Target, an MmpS family membrane protein from Micromonosporaceae (possibly a single domain): MKRVMATVLIGATVLLSGACGSGDGGKHGEITYEVSGESGATADVTRVLPPEEGGNSSVTFAAQKLPLSQNARISKGTFEVRATASKGAATCRIVVDGKEADKRTGAPGKEVTCKATVAES

Starting minibinder, 75 residues: PSYVERLFMRLIRRYGGLGRRLYREALRYIRRRGLPLEDRIVKQQAQLFVEAIERMPGPSPAQMRQYFRQFLRLI

Folding the sequences together gives this model.
């Protein structure tokens, strides 16, 4: 059984009030990554970290249950998430400081990429 | 015990001294960053880390440290 509900405490419960909901989601100083798809789909999800967080490196979360929501601290740089759904199409979305910065839906079986650039004030 | 402590206790029970060393290193890093243990991102990433290790059939110490370093980079 492959499961990766690593974001369980955020996923289904926080859902869907546009970003993460109350409390911590979508708040000032945060970036939220969302990936959604067909009912029952999983996705391999890759986050590409800005240079200041560890250079130009990426972290992959295999076989994540969808919908998925992860949060990061906001900082200067380009933030990227890539997703390939196990079936159907994946939709990615990046929310910066509570405002949607990118949203894209990929073709079925294809990797979708969302990006956001945060400029220093 | 904190949520992060409960998560790491799962690794300590299974992996003994290595689990304890990773937990202490996590606490030192979190403290150095000035993050509260109840920080939402810390909790989320700690859960992801522990679950990733638990899914592995027989993770090596090197694999556990690799995933741990990724956890630190993400909080």
């Amino acid at each position: 059984m492959k499961r990766v509900m690593a974001t369980v405490l955020i996923g289904a419960t926080v859902l869907l009030s546009g970003a993460c909901g109350s409390g911590d989601g979508g708040k000032h100083g945060e970036i939220t990554y969302e990936v959604s798809g067909e009912s029952g789909a999983t996705a391999d999800v890759t986050r590409v970290l800005p240079p200041e967080e560890g250079g130009n490196s990426s972290v992959t979360f295999a076989a994540q249950k969808l919908p998925l929501s992860q949060n990061a601290r906001i900082s200067k740089g380009t933030f990227e998430v890539r997703a390939t759904a196990s079936k159907g199409a994946a939709t990615c979305r990046i929310v910066v400081d509570g405002k949607e910065a990118d949203k894209r839906t990929g073709a079925p079986g294809k990797e979708v990429t969302c990006k956001a650039t945060v400029a220093e004030s | 015990p904190s949520y992060v402590e409960r998560l790491f206790m799962r690794l300590i029970r299974r992996y003994g001294g290595l689990g304890r060393r990773l937990y202490r290193e996590a606490l030192r890093y979190i403290r150095r960053r000035g993050l509260p243990l109840e920080d939402r991102i810390v909790k989320q990433q700690a859960q992801l880390f522990v679950e990733a290790i638990e899914r592995m059939p027989g993770p090596s110490p090197a694999q556990m440290r690799q995933y741990f370093r990724q956890f630190l980079r993400l909080i």

The site spans target strands carrying Glu30, Arg47, Ser58 to Phe61 and Ser69 to Arg73, plus nearby loops. The binder meets it mainly with helices 3 and 4. Every structure here is computed, and every gain, loss or tie is a calculated estimate, not a measurement. Each variant is built on and compared with the working design, the best so far.

## Variant 1

What do D39E and I75E do together? Computed binding goes down sharply, and no reliable pose emerges. In the working design, the binder's loop residue Asp39 forms a salt bridge with target Arg73, which also hydrogen-bonds to the backbone of binder Ile75. Glutamate keeps the charge at 39 but lengthens its reach, while adding an acid at 75. Either swap could be responsible.

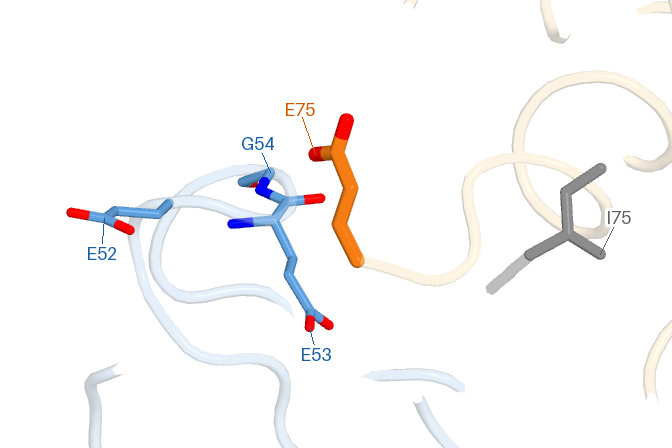
I75E overlaid on the earlier pose near target Glu52, Glu53 and Gly54, with the old side chain gray, the new one orange and target residues blue. Only one of the repeated predictions is pictured each time, with dashes for its possible hydrogen bonds; only those that persist from model to model count as bonds in the text.

## Variant 2

How does D39G fare? It underperforms badly in silico, leaving the binder's placement uncertain. Glycine cannot pair with target Arg73 and makes the loop more flexible, and both effects probably count.

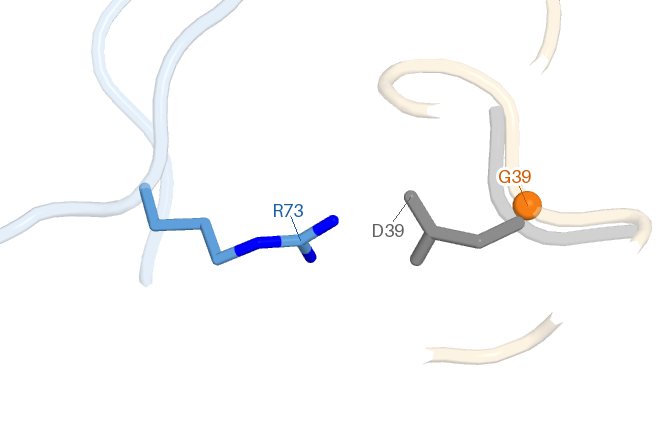
D39G overlaid on the earlier pose beside target Arg73.

## Variant 3

What follows from R40F with L48Y, both in helix 3? The variant is far inferior by the score and has no dependable pose. Binder Arg40 pairs with target Glu30 and hydrogen-bonds to Asn71, neither of which phenylalanine can do. Tyrosine also adds bulk where binder Leu48 rests on target Gln70. The two effects cannot be separated.

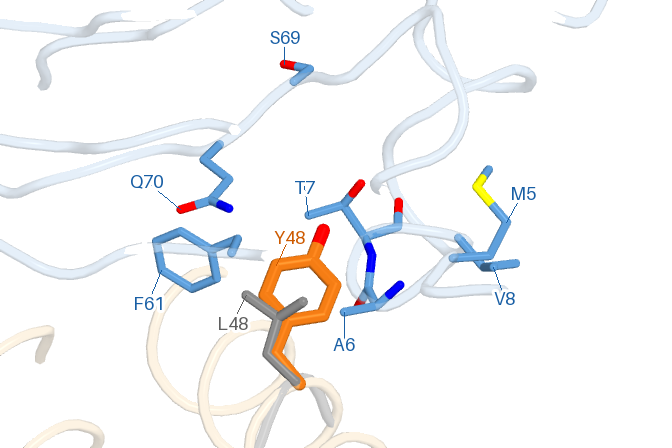
L48Y overlaid on the earlier pose near target Phe61, Ser69 and Gln70.

## Variant 4

And R40P with L74S? The pair is predicted to diminish binding greatly, with no settled pose. Proline removes the salt bridge to target Glu30 and may distort helix 3. In helix 4, serine gives up the packing of Leu74 against target Leu49, Val59 and Phe61. The blame could lie with either.

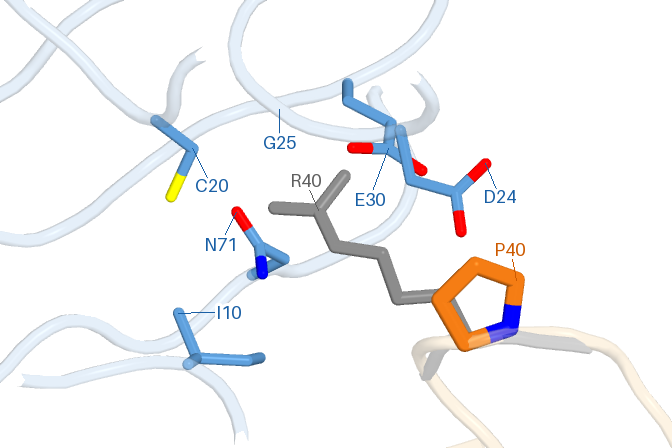
R40P overlaid on the earlier pose near target Asp24, Glu30 and Asn71.

## Variant 5

What happens with I75F, at the binder's last residue? It comes out far behind in the prediction, without a trustworthy pose. Ile75 bonds to target Arg73 through its backbone, which phenylalanine shares, so that contact does not explain the drop.

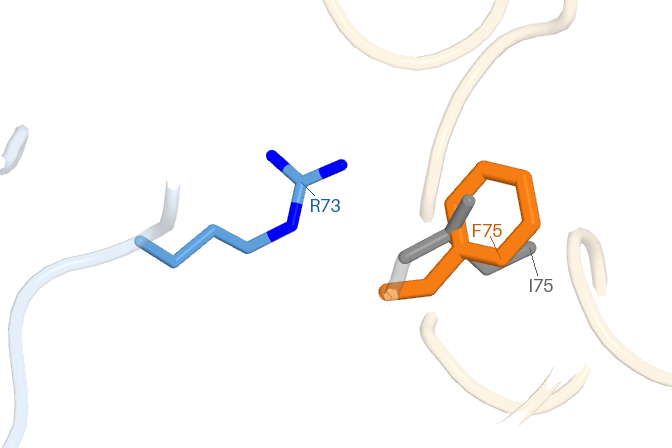
I75F overlaid on the earlier pose beside target Arg73.

## Variant 6

How does the loop swap L35R perform? Computed binding falls steeply, and the pose becomes uncertain. Binder Leu35 lies against target Arg73, so an arginine here would plausibly trade a nonpolar contact for repulsion between positive charges.

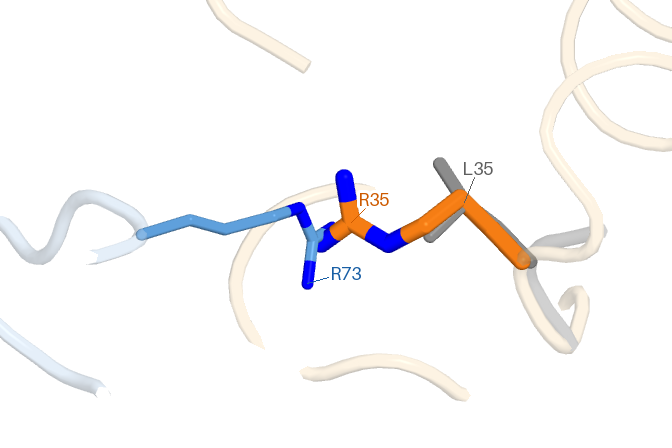
L35R overlaid on the earlier pose beside target Arg73.

## Variant 7

What is the effect of L48N? The variant is markedly inferior by the score. Leucine packs against target Gln70, whereas the shorter, polar asparagine only grazes it. Close nonpolar contact seems to matter at this point on helix 3.

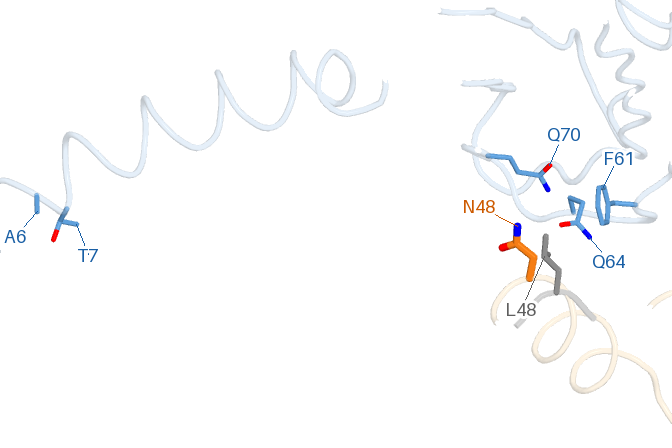
L48N near target Phe61, Gln64 and Gln70.

## Variant 8

Where does R73N, in the binder's helix 4, lead? It underperforms by a wide margin in silico, and no firm pose is found. The binder's arginine hydrogen-bonds to Ser57 in a target loop. Asparagine can form such bonds too, but may be too short to reach.

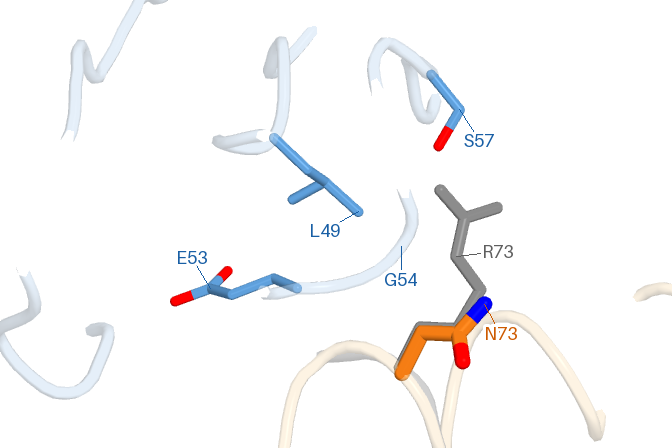
R73N overlaid on the earlier pose near target Leu49, Glu53, Gly54 and Ser57.

## Variant 9

What about R40Y with Q45M? They come out well behind in the prediction, with the pose unresolved. Tyrosine cannot keep the salt bridge to target Glu30, and methionine replaces a glutamine that only brushes target Arg47, Phe61, Gln70 and Asn71. Losing Arg40 is a plausible cause, but it is never swapped alone.

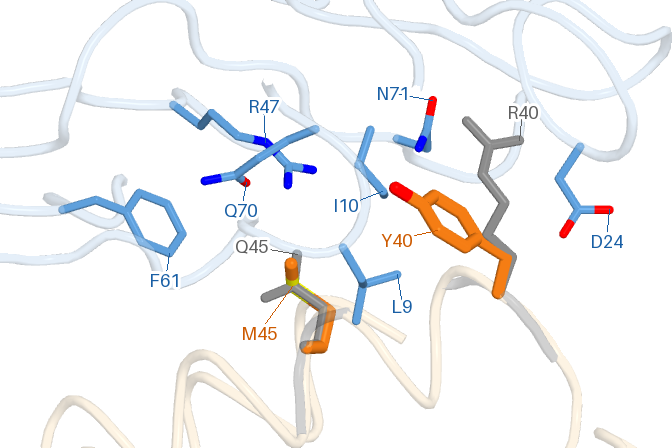
R40Y and Q45M overlaid on the earlier pose near target Asp24, Arg47, Phe61, Gln70 and Asn71.

## Variant 10

What do A26L in helix 2 and Q47L in helix 3 bring? Together they are predicted to boost binding, and this variant becomes the working design. Neither position touches the target consistently, before or after, yet the pose shifts. Binder Gln45 gains hydrogen bonds to target Arg47 and the Asn71 backbone, and binder Ala52 settles on Phe61. Binder Arg40 loses its bond to Asn71, and Leu74 leaves Val59 and Phe61. The leucines may alter how the binder's helices pack together, though neither can be credited alone.

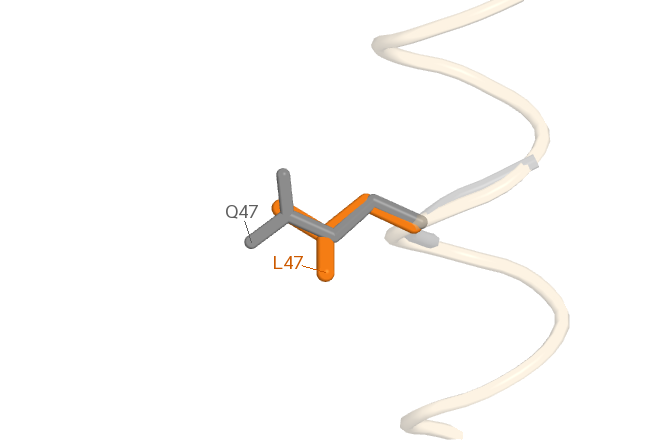
Q47L, with the old binder overlaid on the new pose and no target residue close enough to draw.

## Variant 11

How does Q70H, in helix 4, compare? Computed binding is about level, so the swap is not kept. Histidine preserves the glutamine's hydrogen bond to target Arg47 and its packing on Arg47, Leu49 and Val59, but drops the bonds to the Arg47 and Ser57 backbones. Elsewhere, binder Arg55 gains a bond to the target's Ala62 backbone. The changes appear to balance.

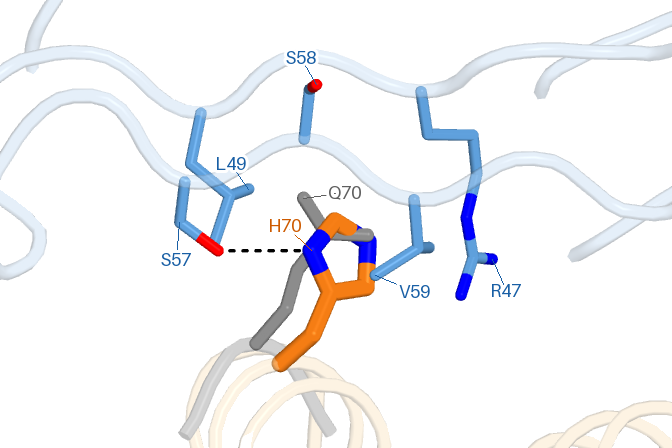
Q70H among target Arg47, Leu49, Ser57, Ser58 and Val59.

## Variant 12

What results from Q44N with Q45D? The variant is much inferior by the score and lacks a reliable pose. Both binder glutamines hydrogen-bond to the target's Asn71 backbone, while Gln44 also reaches its side chain and Gln45 reaches Arg47. Each swap shortens a side chain, and aspartate cannot donate a hydrogen bond, so this network probably breaks.

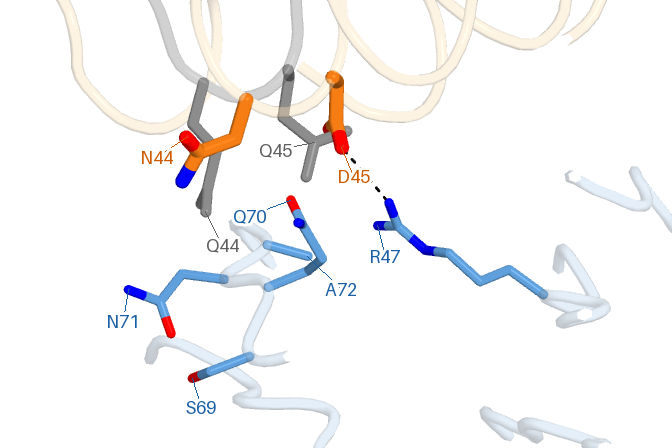
Q45D and Q44N near target Arg47, Ser69, Gln70, Asn71 and Ala72.

## Variant 13

How do I41A and L48Y fare? Computed binding drops heavily, with no clear placement. Binder Ile41 nestles among target Glu30, Asn71, Ala72 and Arg73, a space alanine would leave partly empty. Leu48 now contacts target Phe61 as well as Gln70, and tyrosine might crowd them. Neither swap is isolated.

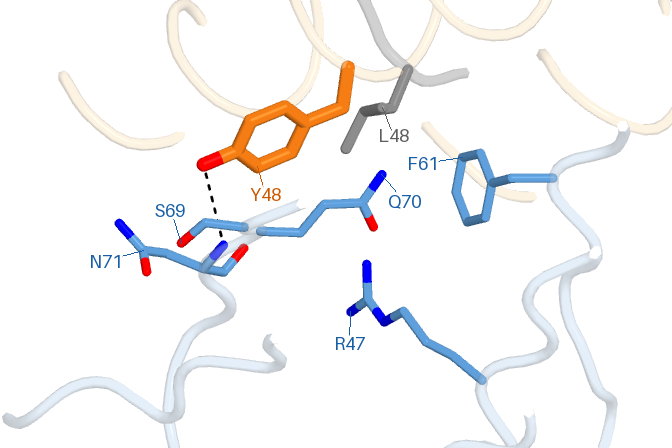
L48Y near target Arg47, Phe61, Ser69, Gln70 and Asn71.

## Variant 14

What does L74S do alone? It strongly underperforms in silico and yields no convincing pose. Binder Leu74 now packs against target Arg47, Leu49 and Ala72, and shares a backbone hydrogen bond with target Arg73. In this setting, serine apparently offers too little to replace that packing.

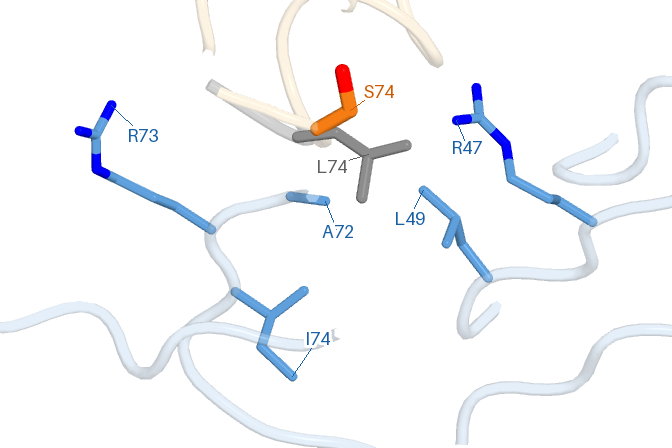
L74S overlaid on the earlier pose near target Arg47, Leu49, Ala72 and Arg73.

## Variant 15

And L74D, at the same position? It comes out ahead in the prediction and becomes the working design. Aspartate gives up target Leu49 but forms a salt bridge with Arg47, keeping the Ala72 contact and the backbone bond to Arg73. Binder Arg55 gains a bond to the Ala62 backbone, while binder Gln70 loses bonds to Arg47 and the Ser57 backbone. The new charge pair likely outweighs the losses.

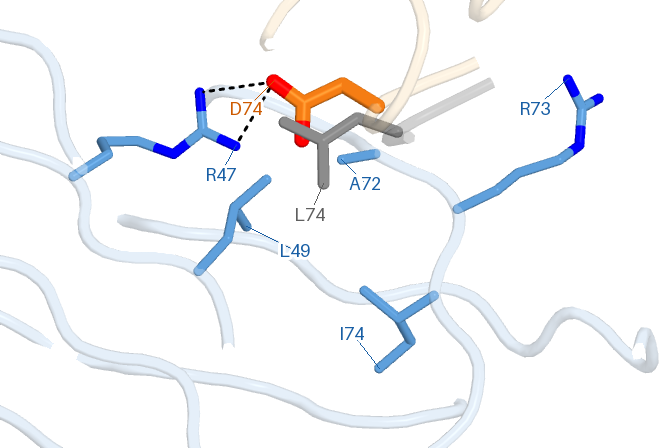
L74D among target Arg47, Leu49, Ala72 and Arg73.

## Variant 16

What happens when Q70H joins D74S? The variant outperforms the working design in silico and replaces it. Binder Gln70 only packs on target Leu49 and Val59, whereas histidine also contacts Arg47 and Ser58 and hydrogen-bonds to the Arg47 backbone. Serine trades the salt bridge for a hydrogen bond to Arg47 and loses Ala72, but keeps the backbone bond to target Arg73. This sequence differs from variant 14 only by His70, which makes little difference beside Leu74, so the two positions seem to depend on each other.

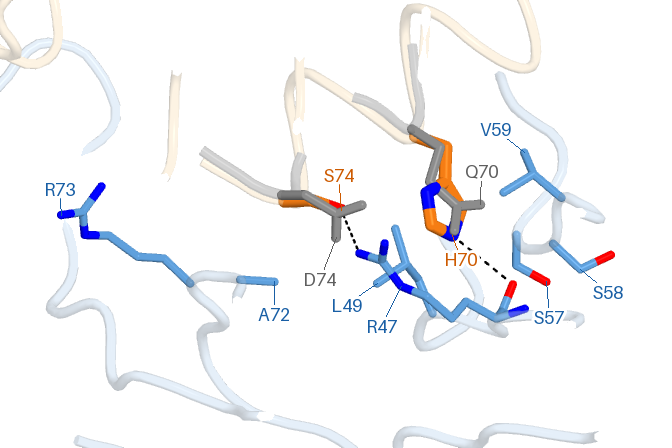
Q70H and D74S near target Arg47, Leu49, Ser58, Val59, Ala72 and Arg73.

## Variant 17

What do R32A and R55A change? The prediction is essentially a tie, and the working design stays. Binder Arg32 only skims target Ser22 and Asp24, and Arg55 hydrogen-bonds to the Ala62 backbone. Neither alanine holds a lasting contact, which suggests these interactions contribute little.

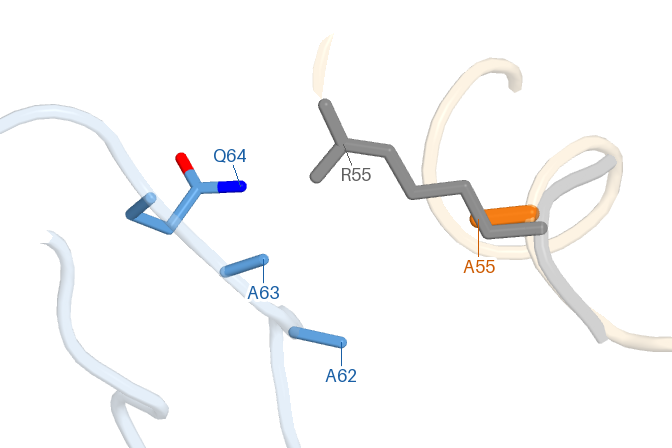
R55A near target Ala62, Ala63 and Gln64.

## The final design

Variant 16 is the overall best. It carries A26L, Q47L, Q70H and L74S relative to the start, is far superior to it by the score, and has a confidently predicted interface.

Final sequence: PSYVERLFMRLIRRYGGLGRRLYRELLRYIRRRGLPLEDRIVKQQALLFVEAIERMPGPSPAQMRQYFRHFLRSI

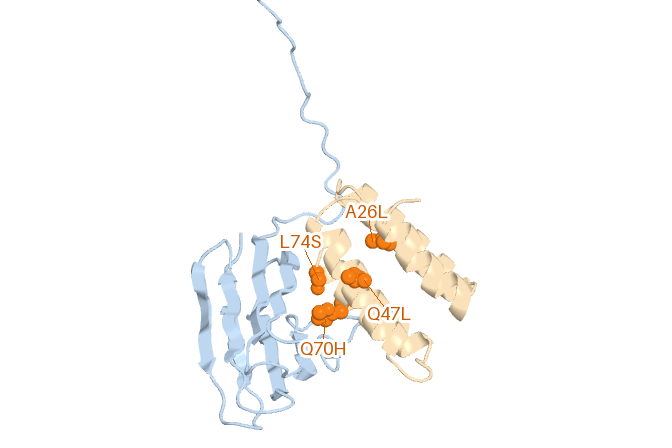
The final complex, with the target pale blue, the binder pale orange and side chains that differ from the start as orange spheres.

## What this target wants

Around target Arg73 and Glu30, the predictions favor complementary charges from binder Asp39 and Arg40, with nonpolar support from Ile41. Along helix 3, they favor long polar side chains at 44 and 45 to reach target Asn71 and Arg47, and leucine at 48 against Phe61 and Gln70. The evidence for 40, 41, 44 and 45 comes only from paired swaps.

On helix 4, they favor His70 with Ser74, both bonding to target Arg47, or aspartate at 74 if Gln70 remains. Binder Arg73, which ends up paired with target Glu52, is best kept. Leucines at 26 and 47 help as a pair without steady target contact, while Arg32 and Arg55 look dispensable.

The predictions argue against a positive charge at binder position 35, glycine at 39, asparagine at 48 or 73, phenylalanine at 75, and serine at 74 without His70.